The target is a germin-like protein from a lamiid plant, and the sequence here may be just one domain of it. The binding site is a patch of largely hydrophobic strands with neighbouring loops.

Target sequence: MNRVVLKPGGLNAPHVHPRAAELALVMDGKLFVGFVTTGNVFYWKIVTSGELFVIPPGLVHFQLNIGHENARFFASFNSQNPGIQFAPLALFNSTPSIPDLVLSKAFQVNQSIIELIKSRFATVSTVSTVLKSAY

Starting minibinder, 73 residues: MKLIDEKYGDKRVVMEAYPSEDEEGNPILAINLIIYFDGRKFRGSLPYNADASDEEVREYAREIYEAVKEILS

This is the structural model for those sequences.
Amino acid sequence: MNRVVLKPGGLNAPHVHPRAAELALVMDGKLFVGFVTTGNVFYWKIVTSGELFVIPPGLVHFQLNIGHENARFFASFNSQNPGIQFAPLALFNSTPSIPDLVLSKAFQVNQSIIELIKSRFATVSTVSTVLKSAY
Amino acid sequence: MKLIDEKYGDKRVVMEAYPSEDEEGNPILAINLIIYFDGRKFRGSLPYNADASDEEVREYAREIYEAVKEILS
């Protein structure tokens, strides 16, 4: 079981656990949490102390601390090897890079915009501000 | 519809499903979860397909319960 701490304004960026569902028990703080289904439906909640949230297996989700103090939750998974893949890093900061042509077609934008986005991730080593996570 | 009600010492997990609506008024099945852990009570609900059969709901509940078992162990 993992303890997660997010500073005020901290974001656990959109990501998936490819091999597990996630259950989280909120100890402290105020979290904006949500996930997107395979039917592209966005479900979200604002959760505080004494509330829990569940992320169905393999879905894109995030947690954002919208409160003024640290948010803390205990996370558990139905697998000892849940995996993690952050969507912004997978799309824009892989090694080797996904070709601009693929991304420009997928996002329906000019390749110059894709290069701009990629350049922003080249200078950032993480898209999440998790203070503590223990696996 | 009661799905799970299990105790492990002073820890307890309760799962129930009932008809509900999302924020736009569309029908859903709300799966309520209550977990007694570390001397505290944690509650939440998650949406599920309103058209799900009882068997599908029970199977989904068992899948979520596996994550809960990690906390209870």

The binder faces this site mainly with its third and fourth strands and its helix. Each mutant is compared with the parent sequence, meaning the best design up to that point. Nothing here is measured: the structures are models, and every verdict on binding comes from a computed assessment of the interface.

## Mutant 1

What does L46T, in the binder's fourth strand, do to binding?

Prediction: It ranks far better and becomes the parent sequence. Threonine packs against target V54 as leucine did, and binder L33 now reaches V54 too, although binder F42 loses target V26 and binder E63 loses a backbone hydrogen bond to target N78. A smaller, beta-branched side chain plausibly suits the strand and lets its neighbours settle around the valine.

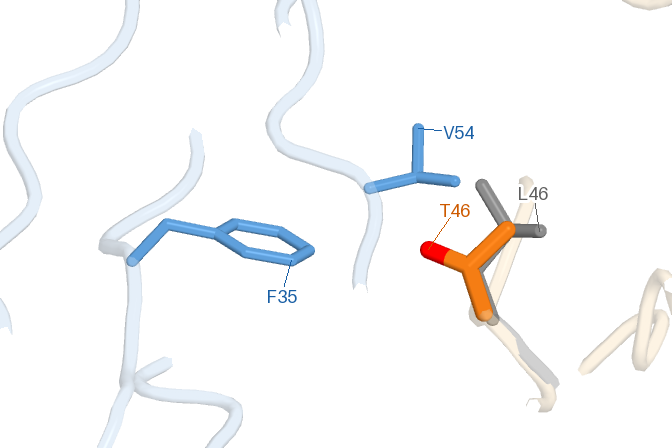
L46T beside target F35 and V54, with the old side chain gray, the new one orange and target residues blue. Each close-up shows one of several predicted models, with close polar atoms joined by dashes; the discussion ignores those that don't recur across predictions.

## Mutant 2

How does F37W/I64L, in the third strand and the helix, compare?

Prediction: The pair is predicted to improve binding, and both replacements are kept. Tryptophan retains phenylalanine's contacts with target L25 and F74 and extends to M27, while leucine takes over isoleucine's place against target V54. A few contacts fade elsewhere, including binder Y60 on target P56. The broader ring may cover the hydrophobic surface better, but the two contributions cannot be separated.

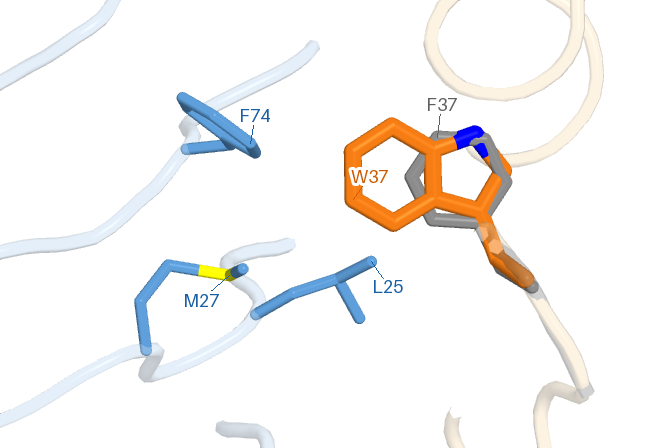
F37W with target L25, M27 and F74.

## Mutant 3

What follows from F42L/Y60A/L64R/E70M, spanning the fourth strand and helix?

Prediction: This mutant ranks far worse, with no reliable bound arrangement. In the parent sequence, F42 lies on target L25, M27, G50 and L52, L64 meets V54, E70 hydrogen-bonds to the backbone of M1 and F77, and Y60 only grazes the site. Shrinking the ring at 42 or putting charge at 64 could spoil hydrophobic packing, though neither is isolated here.

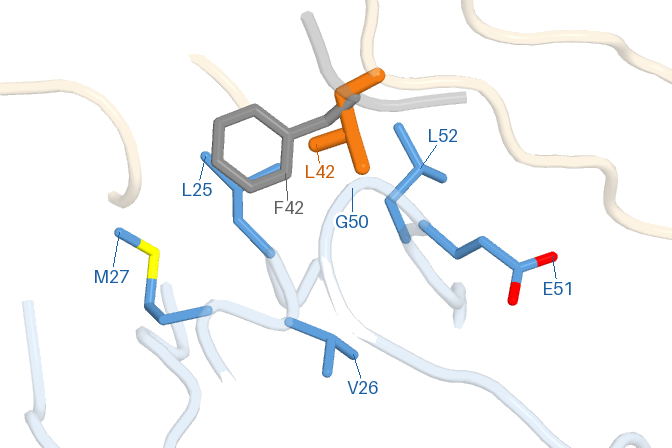
F42L, laid onto the parent's pose, near target L25, M27, G50 and L52.

## Mutant 4

Does D38E, in a binder loop, matter?

Prediction: The ranking is essentially unchanged, so the parent sequence stays. Neither acid makes a lasting contact with the target, which probably makes the extra methylene irrelevant. Binder W37 loses target M27 at no evident cost.

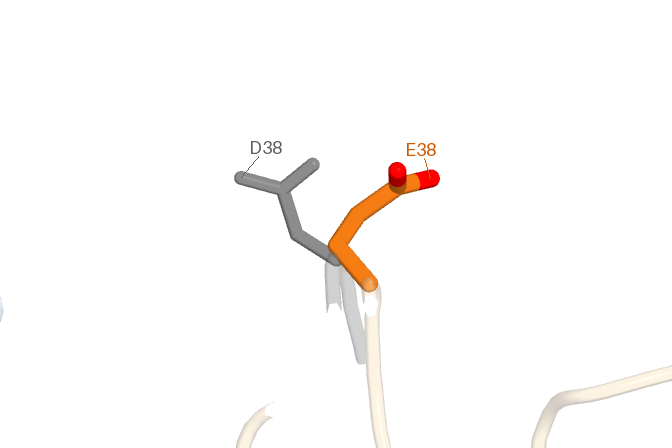
D38E, with no target residue near enough to draw.

## Mutant 5

What is the effect of A67M, in the helix?

Prediction: It is predicted to impair binding and is discarded. Alanine packs against target F77 and N78, with a backbone hydrogen bond to S76. Methionine keeps these and adds packing on target A21, E22, L23 and S76. However, binder L33, I35 and F42 lose target V54, L23 and L52, respectively. The longer side chain seems to wedge in at the expense of the strands' packing.

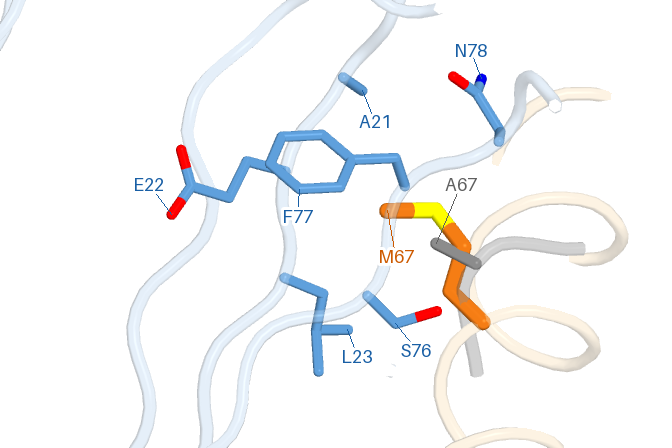
A67M among target A21, E22, L23, S76, F77 and N78.

## Mutant 6

How does K41R, in the fourth strand, fare?

Prediction: It ranks level with the parent sequence and is not adopted. Lysine and arginine both merely brush target G50, so exchanging one positive side chain for another apparently offers the target nothing new.

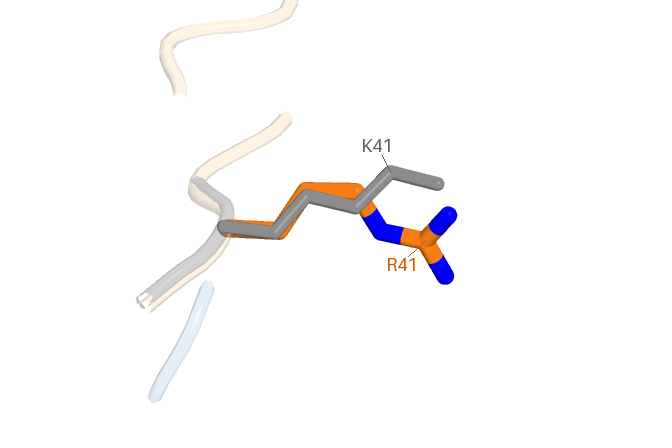
K41R, with no target residue within drawing range.

## Mutant 7

What happens with D22E/R43W/Y60R/E63K, spread over two strands and the helix?

Prediction: The set is predicted to diminish binding sharply, and no dependable complex emerges. In the parent sequence, D22 rests on target Y43, and R43 pairs backbone to backbone with target G50 and L52, as neighbouring strands in a sheet do. Binder Y60 and E63 hardly touch the target. Tryptophan could still make those backbone bonds, but its bulk might disturb the pairing; the cause remains unresolved.

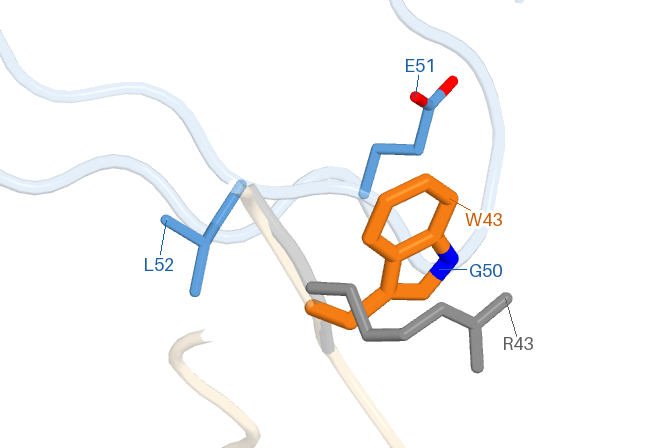
R43W beside target G50, E51 and L52.

## Mutant 8

Where does K2L/A67M, in the first strand and the helix, rank?

Prediction: It ranks worse and is set aside. Binder position 2 has no stable target contact with either side chain. Methionine again reaches target A21, E22 and L23, while binder L33 and I35 again lose target V54 and L23. The resemblance to A67M alone points to the methionine.

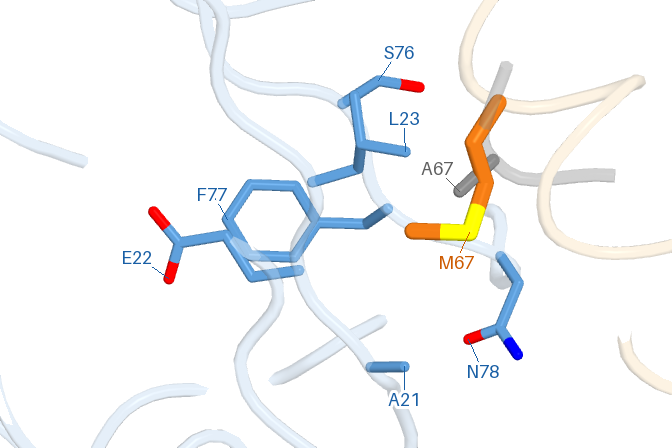
A67M in this double mutant, with target A21, L23, S76 and N78.

## Mutant 9

What does V57A/A67M, both in the helix, do?

Prediction: This combination is predicted to impair binding severely, leaving the parent sequence in place. Methionine makes the same added contacts, with the same losses at binder L33 and I35, and binder R40 loses its hydrogen bond to the backbone of target M27. Neither valine nor alanine at 57 steadily contacts the target. The steeper drop might reflect looser packing within the binder, which these contacts cannot show.

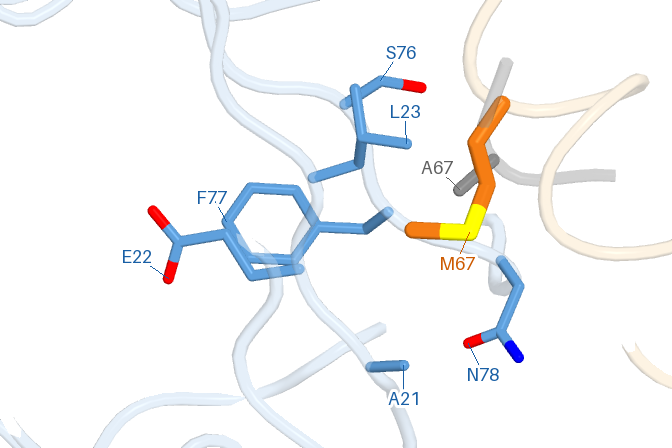
A67M in this mutant, surrounded by target A21, L23, S76 and F77.

## Mutant 10

How does the charge reversal E70K, in the helix, affect binding?

Prediction: No real change is expected, and the parent sequence stands. Glutamate hydrogen-bonds to the backbone of target M1 and F77 and packs on M1 and S76. Lysine bonds to the backbone of F77 and S79 instead. Backbone offers both donors and acceptors, which may be why either charge finds partners.

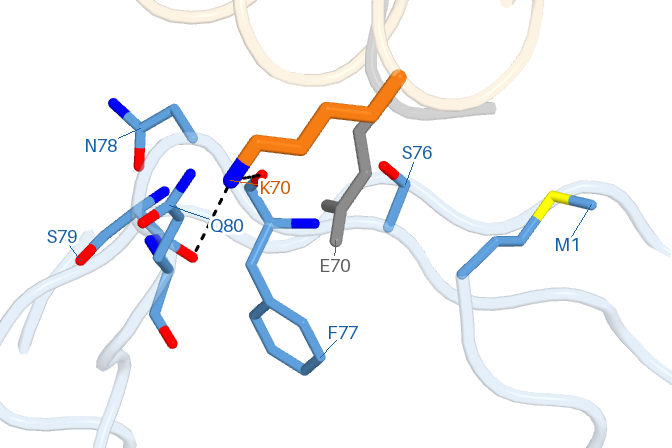
E70K near target M1, S76, F77 and S79.

## Mutant 11

What comes of S45D, in the fourth strand?

Prediction: The mutant ranks about the same and is not kept. Serine and aspartate both make a backbone hydrogen bond with target K45. An acid near a lysine might suggest a salt bridge, but none appears in the model.

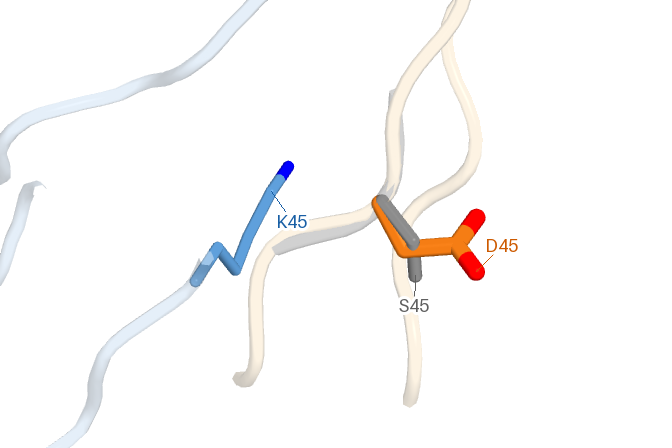
S45D next to target K45.

## Mutant 12

Does Y60W, in the helix, alter the ranking?

Prediction: The ranking holds steady, so tyrosine stays. Tyrosine skims target V54, P56 and P57, whereas tryptophan packs against A21, V54 and P57. The larger ring fits, but extra contact here evidently adds little.

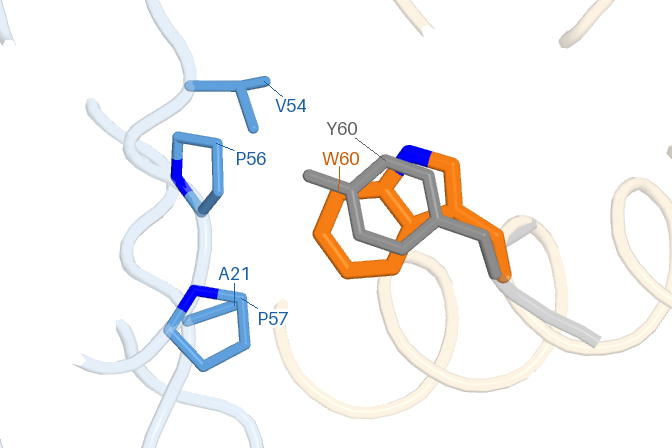
Y60W with target A21, V54, P56 and P57.

## Mutant 13

How does G44W/S45Q/E63Q/V68M, in the fourth strand and helix, perform?

Prediction: It ranks much worse, and the model cannot place it with confidence. In the parent sequence, S45 has its backbone bond to target K45, while G44 lies just within reach of target K45 and L52, E63 of N78, and V68 of L23 and S76. Light contact need not mean spare room: tryptophan in place of glycine could crowd the paired strands, though the other replacements may contribute.

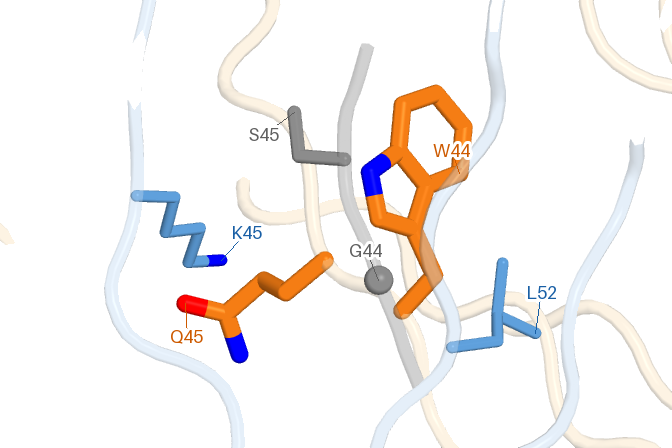
G44W and S45Q beside target K45 and L52.

## Mutant 14

What does E23P, in a binder loop, bring?

Prediction: The replacement is predicted to diminish binding and is dropped. Glutamate only grazes target W44, while proline packs on target Y43. Binder Y60 gains target P57, but binder S45 loses its backbone bond to target K45. Proline's rigid ring may reshape the loop and shift the nearby strand.

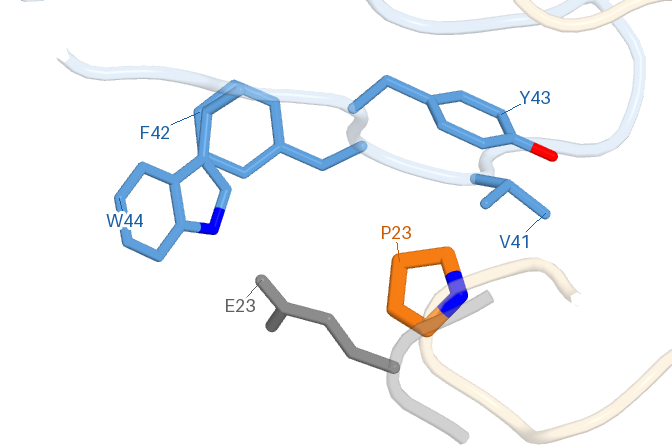
E23P near target V41, F42, Y43 and W44.

## Mutant 15

What is the result of R40Q/L64E, in the fourth strand and helix?

Prediction: A large fall in rank rules it out, with no credible docked structure. The parent's R40 packs on target M27 and hydrogen-bonds to its backbone and to S49; the shorter glutamine may not reach as far. Glutamate at 64 would set a charge against hydrophobic target V54, where leucine packed. Either could be responsible.

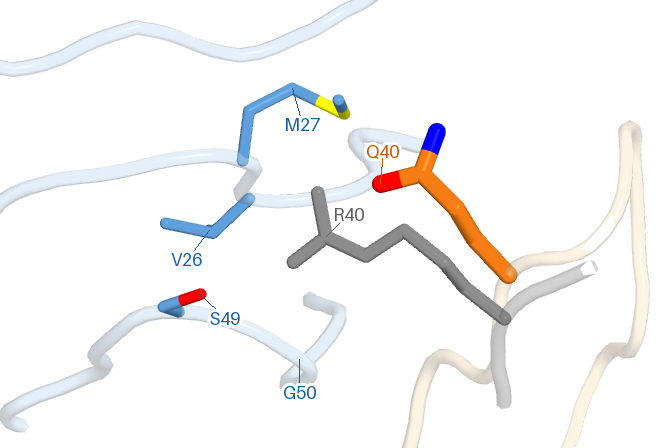
R40Q with target V26, M27, S49 and G50.

## Mutant 16

How does E23D/E63Q/E66K/E70K, in a loop and the helix, compare?

Prediction: The set is predicted to boost binding and becomes the parent sequence. Q63 hydrogen-bonds to target N78, which glutamate scarcely touched. K66 keeps its predecessor's packing on N78, K70 bonds to the backbone of target F77 and S79, and D23 still only grazes target W44. Binder W37 and R40 give up contacts with target M27. A less acidic helix may suit this polar loop, but E70K alone was neutral, and no single replacement can be credited.

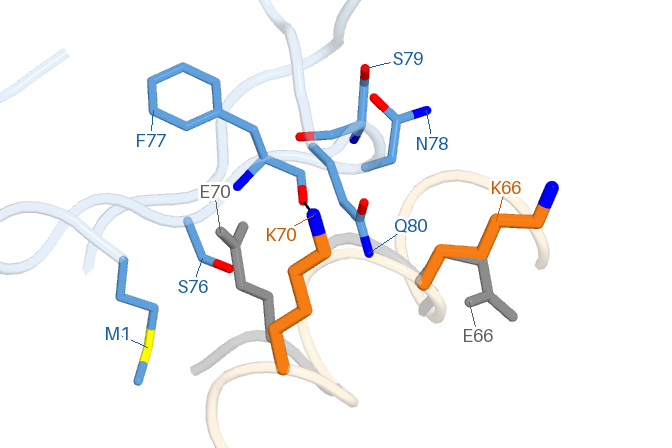
E70K and E66K near target S76, F77, N78 and S79.

## Mutant 17

What does T46L/Q63N, in the fourth strand and helix, do?

Prediction: It ranks far worse and is rejected. Leucine still packs on target V54, but binder L33 loses that valine and binder D22 loses target Y43, despite some contacts regained at target V26 and M27. The shorter asparagine now meets target N78 through a backbone hydrogen bond. Since this undoes L46T, leucine is the likelier cause, although Q63N may share the cost.

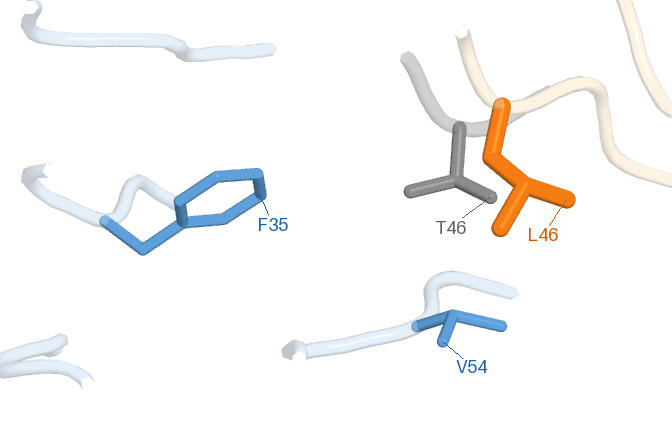
T46L beside target F35 and V54.

## Mutant 18

What is the effect of L64E, in the helix, on its own?

Prediction: It is predicted to impair binding greatly and is not retained. Leucine packed against target V54; with glutamate, no trustworthy complex forms. Burying a carboxylate against hydrocarbon costs it its water without supplying a partner, a likely explanation. This replacement could also account for the result of R40Q/L64E.

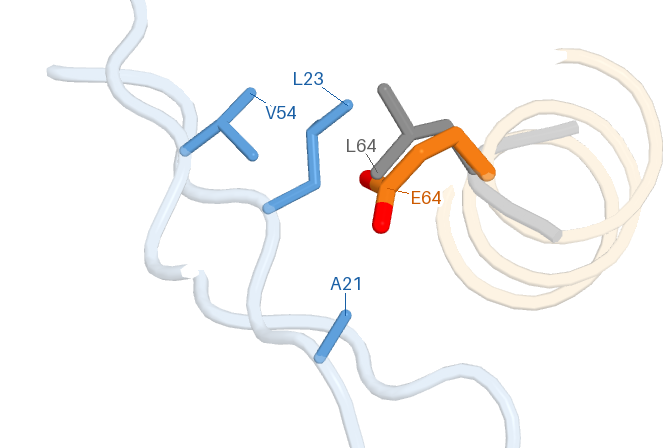
L64E, laid onto the parent's pose, near target A21, L23 and V54.

## Mutant 19

How does F42E/L64F, in the fourth strand and helix, fare?

Prediction: The pair ranks far below the parent sequence, which remains, and its placement on the target is uncertain. Glutamate removes the ring that covered target L25, M27 and G50 and brings charge to a hydrophobic patch. Phenylalanine at 64 stays nonpolar but may be too bulky beside target V54. Their effects are not separated.

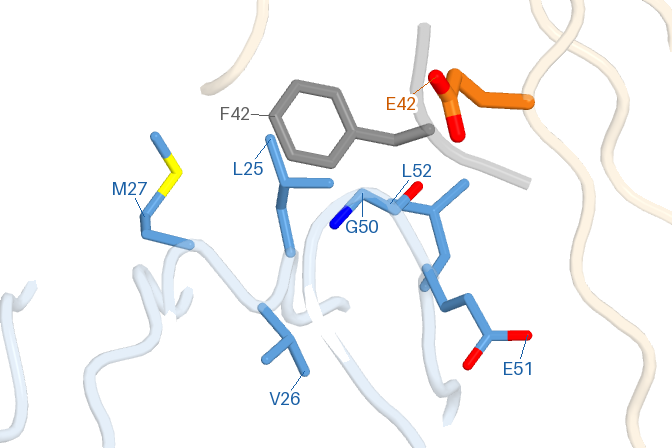
F42E with target L25, M27, G50 and L52.

## What the target wants

The best design is mutant 16, which carries E23D/F37W/L46T/E63Q/I64L/E66K/E70K. It ranks far better than the start, and its interface is predicted with confidence.

Final sequence: MKLIDEKYGDKRVVMEAYPSEDDEGNPILAINLIIYWDGRKFRGSTPYNADASDEEVREYARQLYKAVKKILS

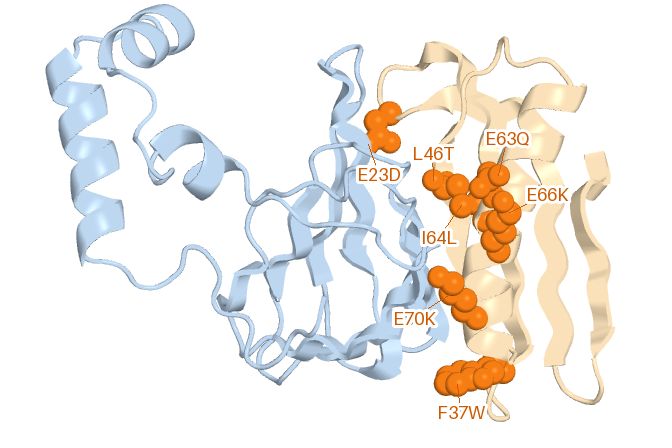
The final complex, with the target pale blue, the binder pale orange and side chains that differ from the start as orange spheres.

The predictions favor a hydrophobic centre: binder L33, I35, W37, F42 and I71 cover target L23, L25, M27, L52, V54 and F74, with aromatic rings at 37 and 42. Against target V54, they favor a compact threonine at binder position 46, the clearest single gain, and an aliphatic side chain at 64. Alanine at 67 appears to let the helix sit close to target S76 through N78.

Around this centre, the favored design pairs the backbone of binder R43 with target G50 and L52, and bonds binder S45 to target K45 and binder R40 to target S49. Binder D22 and P47 meet target Y43. Long polar side chains at binder positions 63, 66 and 70 engage target F77 through S79, and 70 tolerates either charge.

The predictions argue against charge at binder position 64, methionine at 67, leucine at 46 and proline at 23. Replacing F42 or enlarging G44 also looks risky, though both are tested only in combinations. The replacements tried singly at 38, 41, 45 and 60 make little predicted difference, and added contacts are no guarantee of a better rank.